Side-chain swaps in a minibinder for an RHS domain-containing protein

The surface covered by the binder ran across the β-strands, loops and a helical stretch of an RHS domain-containing protein from Enterobacterales, possibly a single domain of the full protein.

Target sequence: YRYDGEHRLTEVISQPRDRNKPQTQVSFRYDPLGRRISKTRRQVLGGQPTGKPVTTRFVWEGFRLLQEVHGDVPLTYVYSDHDSYDPLARIDGVDDPEIFWFHCQPNGTPERMTDIEGQVRWEGVNSAWGKLLRESETQVSGYSQNLRMQ

Starting binder: HHKLEKEAERLMRNFQREFNRMSDEILDAFMEFVDDGELAEKLEEMLDMMQLFAMSMLQKPLEKGDLEAMERIMRNYMNQLEEMMRELERLKRR

The two are predicted to dock like this:
């Protein structure tokens, strides 16, 4: 019997300059439709796993993400109705849930997610990417960052 | 009618594969540039959210069998990933 290639495993490995720092490995699994069904993060030092791997599962309804399950904690995505593909909210947990609201552009693209008090918990991709680039320049130029704090 | 559904599924699978490939390349390139696991985790989470919401935006055209709309949305996301890679390449040369 033939195994299809539908369960693809992909790894991403960090390459720290300090060989005493562990590498981060992230592996992904996908279903036959190409939907991501799990993500596993682990630390590796000297070619050996260190610590406990952390696995997130993804639950889909069609091509609409329904849940991310981090260990035993589900993050549930709520859409405005059965036929809507625009996310309305994310509910974290079950017994004592935390609720976050999505704020989307007119085309449905999420631009931010806020908690019930209106505090921004997640920014849109373009803003987050800009911050990452600026922050990465600071890390590469660590001397400049330290001078600024002094 | 069912022919359009199968073509749409193939487009979705191809998009996911291409998105994941580019996403992996961006993360690998970022990690060559930055030795910081926390920044790498933030980038990975950002790429995850990009992909998850792209899939959400594709659902309506998928239901309508609107392959042209699907391809436009897919191209827009792939163009964004390509720009991110170009920005990383510029930073690495500095």
């Amino acid at each position: 019997y033939r195994y299809d290639g539908e369960h693809r495993l992909t790894e991403v490995i960090s390459q720290p300059r300090d060989r005493n720092k562990p590498q981060t490995q992230v592996s992904f699994r996908y279903d036959p439709l190409g939907r991501r069904i799990s993500k596993t993060r682990r630390q590796v030092l000297g070619g050996q796993p260190t610590g406990k791997p952390v696995t997130t599962r993804f639950v889909w309804e069609g091509f609409r993400l329904l849940q991310e399950v981090h260990g035993d904690v589900p993050l549930t995505y709520v859409y405005s109705d059965h036929d809507s593909y625009d996310p309305l909210a994310r509910i974290d947990g079950v017994d004592d849930p935390e609720i976050f609201w999505f704020h989307c552009q007119p085309n449905g693209t999420p631009e931010r997610m806020t908690d019930i008090e209106g505090q921004v918990r997640w920014e849109g991709v373009n803003s987050a990417w800009g911050k990452l680039l600026r922050e990465s320049e600071t890390q590469v130029s660590g001397y400049s960052q330290n001078l600024r704090m002094q | 009618h069912h022919k359009l559904e199968k073509e749409a599924e193939r487009l979705m699978r191809n998009f996911q594969r291409e998105f994941n490939r580019m996403s992996d390349e961006i993360l690998d390139a970022f990690m060559e540039f930055v030795d910081d696991g926390e920044l790498a985790e933030k980038l990975e989470e950002m790429l995850d959210m990009m992909q998850l919401f792209a899939m959400s935006m594709l659902q309506k055209p998928l239901e309508k069998g609107d392959l042209e709309a699907m391809e436009r949305i897919m191209r827009n996301y792939m163009n964004q990933l390509e720009e991110m890679m170009r920005e990383l390449e510029r930073l690495k040369r500095r």

The binder had 94 residues in three helices, and the model could not place it on the target with confidence. Each mutant was built on and compared with the best design so far, called the incumbent. All structures and outcomes here were predicted, not measured, and real binding may differ.

Mutant 1. Q16R, in the binder's first helix, sent computed binding down. The swap replaced a neutral amide with a long, positively charged side chain. Neither version had a reliable pose, so no contact could account for the drop, and the starting design remained the incumbent.

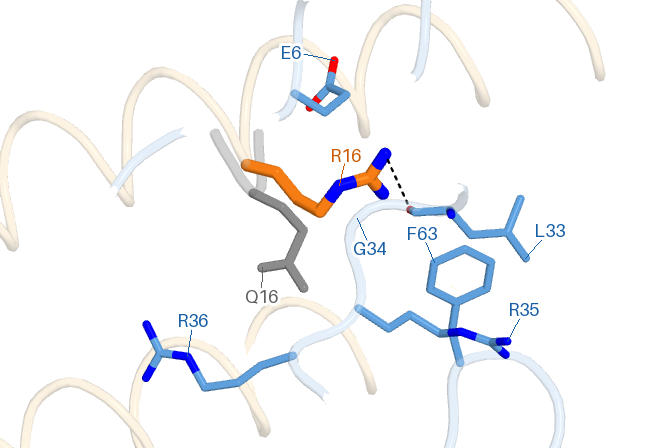
Q16R near target L33, G34, R35 and F63, with the old side chain gray, the new one orange and target residues blue. Each close-up shows one of several predicted models, with close polar atoms joined by dashes; the text counts only contacts that most of the models share.

Mutant 2. With D36N in the loop after the first helix and L88F in the third helix, the binder was less likely to bind, by the model. One swap removed a charge and the other added aromatic bulk. Placement stayed uncertain, leaving the cause unknown, and both were dropped.

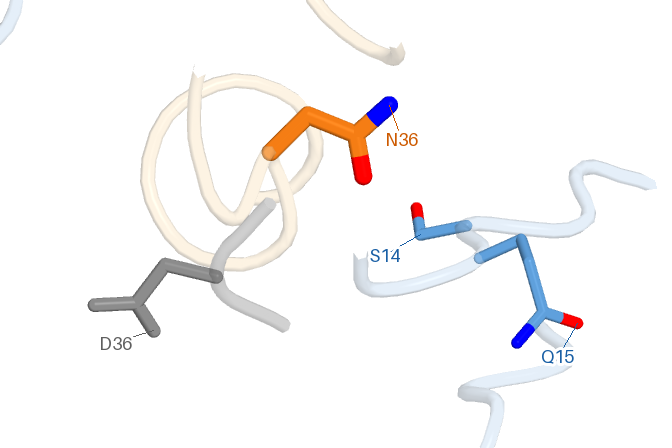
D36N near target S14 and Q15, with the old binder laid onto the new pose.

Mutant 3. D24W and F33Y, both in the first helix, left computed binding about where it was. A large indole in place of an acid and an extra hydroxyl on a ring did not settle the binder onto the target. Neither was kept.

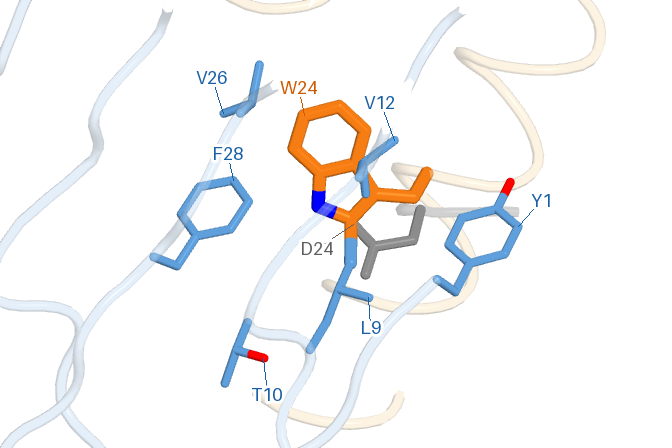
D24W near target T10, V12, V26 and F28.

Mutant 4. L62M in the second helix and L91A in the third made the binder about as likely to bind as before, by the model. Some contacts could now be read: binder M62 grazed target L33, and binder A91 rested against target L133 and E137. These brought no clear advantage, and the starting design stayed.

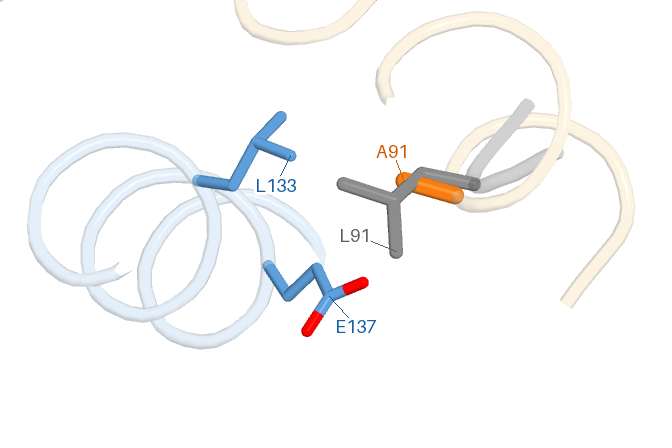
L91A near target L133 and E137, with the old binder laid onto the new pose.

Mutant 5. Computed binding went up with D28E in the first helix and F53Q in the second. Where there had been no dependable pose, binder E28 now brushed target V12 and binder Q53 lay against target P110 and W122. A slimmer, more flexible glutamine may have fitted there more easily than a phenyl ring, but neither swap was tested alone. Both were carried forward in a new incumbent.

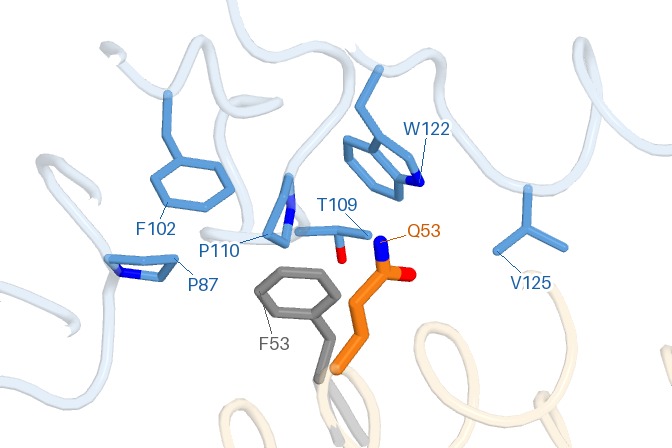
F53Q near target T109, P110, W122 and V125.

Mutant 6. D24E, together with G37D at the start of the second helix, made the binder far more likely to bind, by the model. Binder D24 had only skimmed target T10, V12 and F28. One methylene longer, E24 packed against all three and hydrogen-bonded to target T10 and Y30. Binder G37 had made no lasting contact, whereas D37 hydrogen-bonded to target T24 and Q43 and held target R41 through a salt bridge and a backbone hydrogen bond. Binder D35 also gained a backbone hydrogen bond to target K21. Both new acids apparently reached suitable partners, so the credit could not be divided. This mutant became the incumbent.

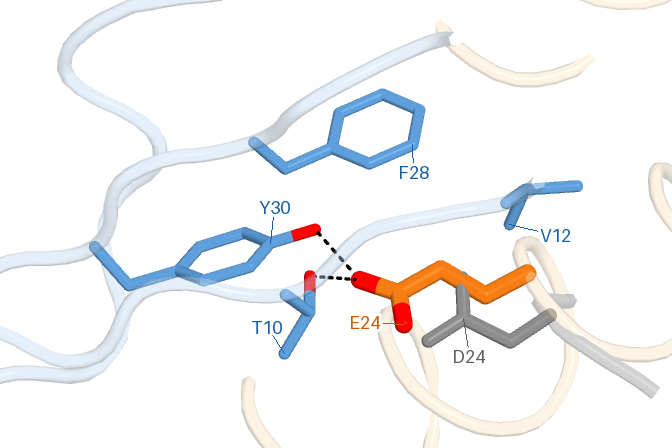
D24E near target T10, V12, F28 and Y30.

Mutant 7. D37Y and R94K, the latter at the binder's C-terminus, lowered computed binding. Binder Y37 packed against target T24, V26 and R41 but lacked the aspartate's hydrogen bonds and salt bridge. Binder K94 only grazed target E137, with which the arginine had formed a salt bridge. Losing either charge pair could have caused the decline, and both swaps were discarded.

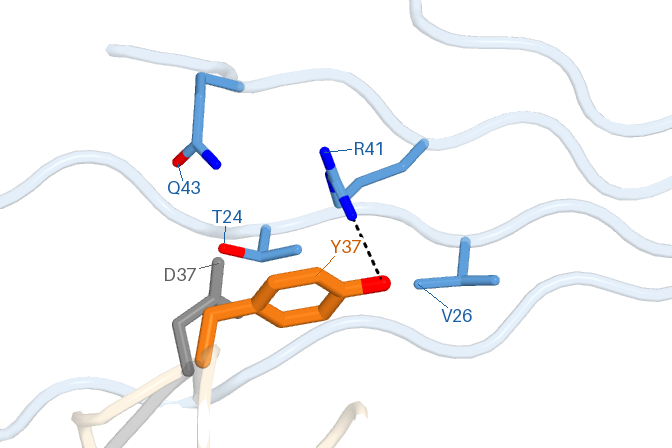
D37Y near target T24, V26, R41 and Q43.

Mutant 8. After E44S in the second helix, the binder was less likely to bind, by the model. Binder E44 had formed salt bridges with both K39 and R41 of the target, while the short, neutral serine managed only a hydrogen bond to K39. This basic patch seemed to need a negative charge, which small packing gains elsewhere did not replace. The incumbent kept its glutamate.

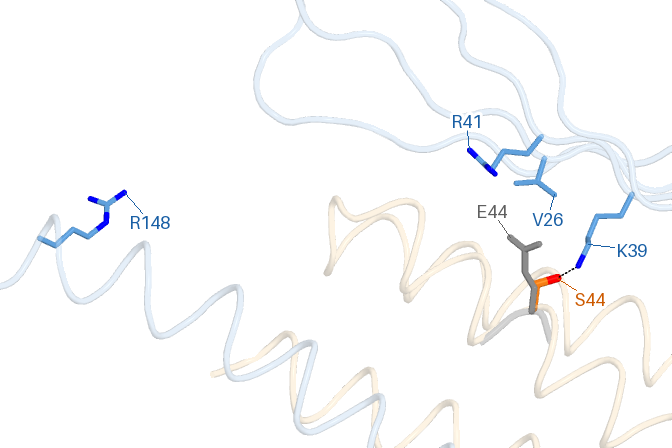
E44S near target V26, K39, R41 and R148.

Mutant 9. D35K, in the loop between the first two helices, brought computed binding down. Binder D35 had packed against target P16 and K21, holding K21 with a salt bridge and a backbone hydrogen bond. The lysine instead lay along target R17 and hydrogen-bonded to the backbone of target Q15. Those contacts were probably a poor exchange for an ion pair in such a positive neighborhood, and D35 was retained.

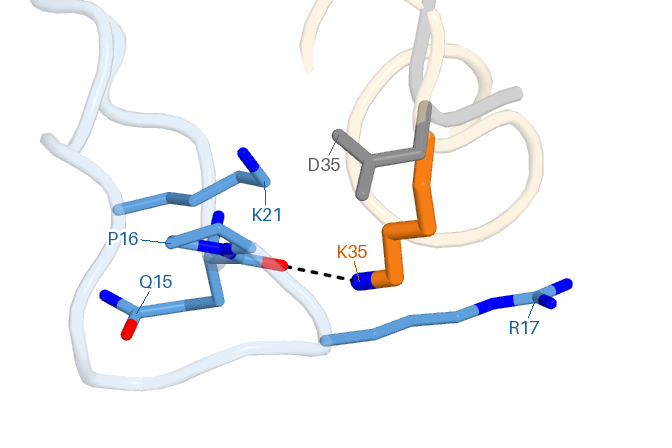
D35K near target Q15, P16, R17 and K21.

Mutant 10. E24D, paired with Q59L in the second helix, left the binder less likely to bind, by the model. The shorter acid kept the hydrogen bond to target T10 and found a salt bridge with target R36, but lost the bond to target Y30. Binder L59 packed against target F63, R64 and Y85, yet could not repeat the glutamine's hydrogen bond to the backbone of target D83. Binder S56 also lost its bond to target D86. Either swap might have been responsible, and neither was kept.

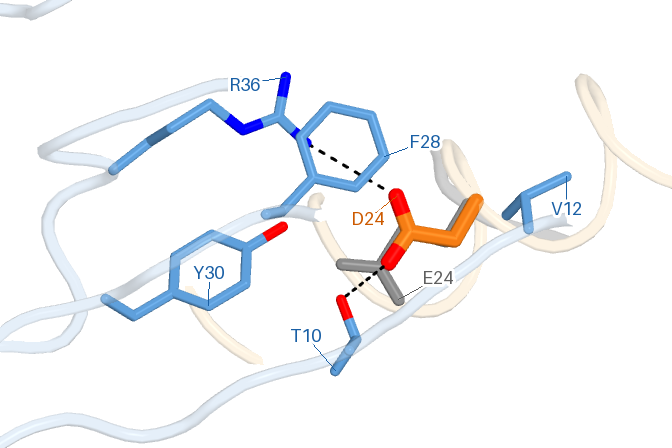
E24D near target T10, V12, F28, Y30 and R36.

Mutant 11. With E44K, computed binding fell steeply. The salt bridges to target K39 and R41 were gone, and the model could no longer place the binder reliably. Serine had merely removed the attraction, whereas lysine presumably added repulsion, which would explain the larger loss. The incumbent was unchanged.

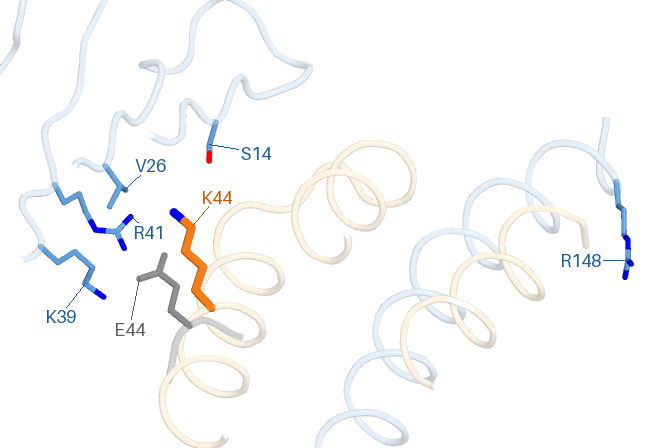
E44K near target V26, K39, R41 and R148.

Mutant 12. E24R made the binder much less likely to bind, by the model. The glutamate had accepted hydrogen bonds from target T10 and Y30 while packing against target V12 and F28, and with arginine the pose became uncertain. A bulkier, positive side chain that cannot accept those bonds probably fitted badly, especially with target R36 nearby. The swap was rejected.

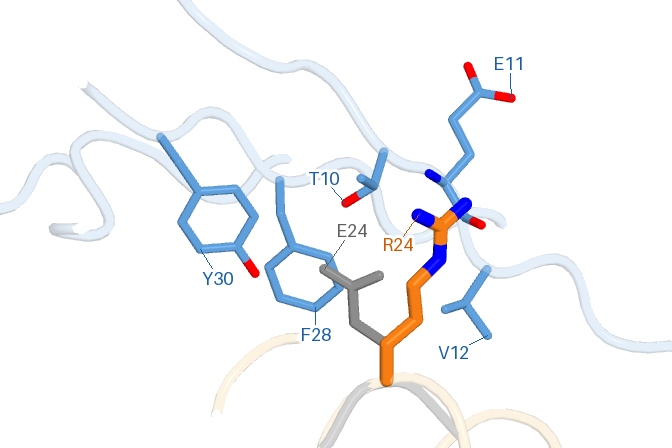
E24R near target T10, V12, F28 and Y30, with the mutant laid onto the earlier design's pose.

Mutant 13. E44F and L88F together sent computed binding far down. Binder L88 had made only glancing contact with target W129, and the mutant had no trustworthy pose to inspect. Phenylalanine at binder position 44 could not pair with target K39 and R41, a likely cause, although the second ring may have contributed. Both swaps were dropped.

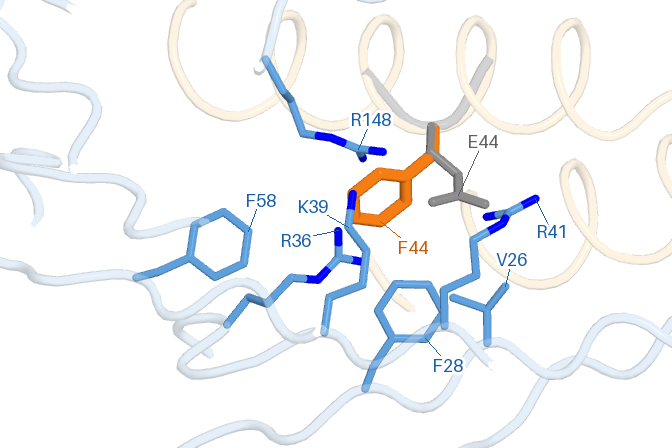
E44F near target F28, R36, K39 and R41, with the mutant laid onto the earlier design's pose.

Mutant 14. Carrying L27I in the first helix and E44Q in the second, the binder was far less likely to bind, by the model. Binder L27 had packed against target V12 and F28, but the β-branched isoleucine only brushed V12. Binder Q44, similar to glutamate in size but uncharged, made no salt bridges and just skimmed target F28, R36 and K39. Lost charge and looser packing may both have counted, and the incumbent stood.

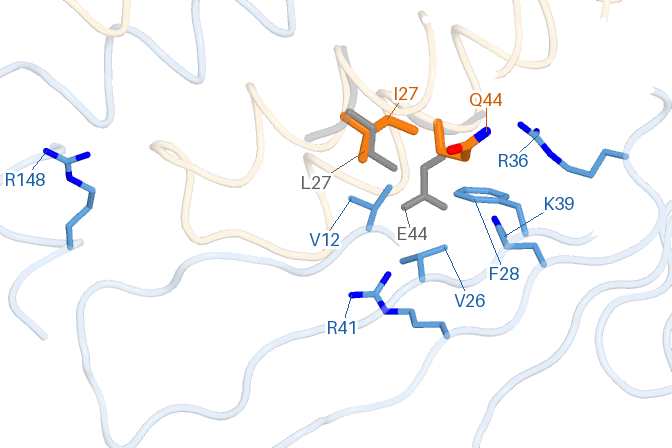
E44Q and L27I near target V12, F28, K39 and R41.

Mutant 15. Q16L raised computed binding sharply. Binder Q16 had packed against target G34 alone, while leucine kept that contact and added the ring of target F63. Farther away, binder M49 gained packing with target M113 and binder L52 with target F102, though binder D48 lost a salt bridge to target K39. A nonpolar side chain seemed to suit the glycine and phenyl ring better than an amide. That would also fit the setback with arginine in mutant 1, although that design had no reliable pose. L16 was carried into a new incumbent.

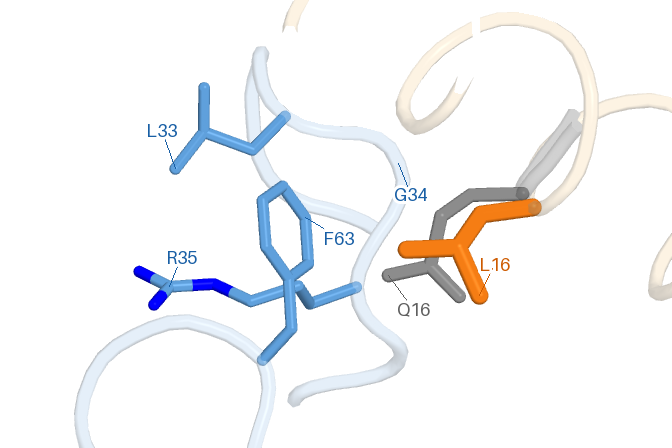
Q16L near target L33, G34, R35 and F63.

Mutant 16. With L52F and L62M, both in the second helix, computed binding went down. Binder F52 kept the leucine's contacts with target Y77, P87 and F102 and added target L65. Binder M62 packed against target F63, which L62 had only grazed. The added packing did not explain the decline. Polar contacts lost elsewhere might have, since binder R17 let go of the backbone of target P32 and binder E41 lost its salt bridge to target R41. Neither swap was kept.

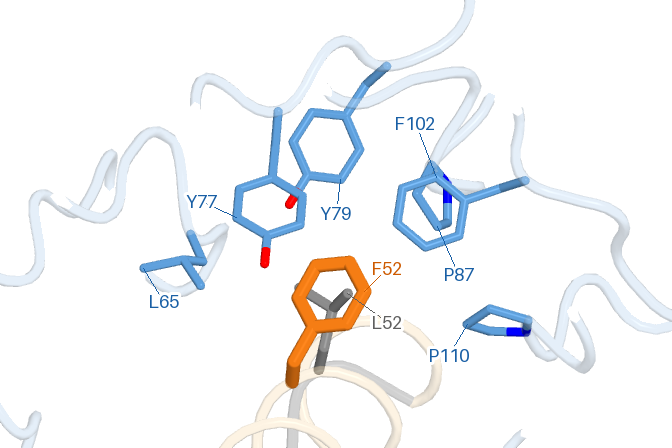
L52F near target L65, Y77, P87 and F102.

The best design overall was mutant 15, carrying Q16L, D24E, D28E, G37D and F53Q. It had a confidently predicted interface and was far more likely to bind than the starting design, by the model.

Final binder: HHKLEKEAERLMRNFLREFNRMSEEILEAFMEFVDDDELAEKLEEMLDMMQLQAMSMLQKPLEKGDLEAMERIMRNYMNQLEEMMRELERLKRR

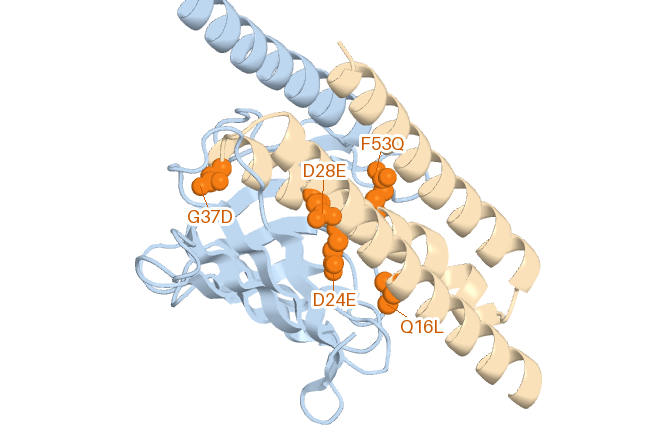
The whole final complex, with the target pale blue, the binder pale orange and side chains that differ from the start as orange spheres.

On this target, the predictions favored acids facing the basic residues and leucines on the nonpolar patches. Single swaps gave the clearest support for four binder positions: glutamate at 44 for target K39 and R41, aspartate at 35 for target K21, glutamate at 24 for target T10 and Y30, and leucine at 16 for target G34 and F63.

Paired swaps suggested, less firmly, that the binder should keep D37 for target T24 and Q43, L27 for target V12 and F28, Q53 by target P110, Q59 for the backbone of target D83, and R94 for target E137. Binder L39, L43 and M46 covered the target's helical stretch around W129 and L132, but were never varied.

The predictions argued against positive charge at binder positions 24, 35 and 44, and against neutralizing 44. Nor did they reward extra packing for its own sake: mutants with Y37, F52 or L59 touched new target residues, yet lost polar contacts and computed binding.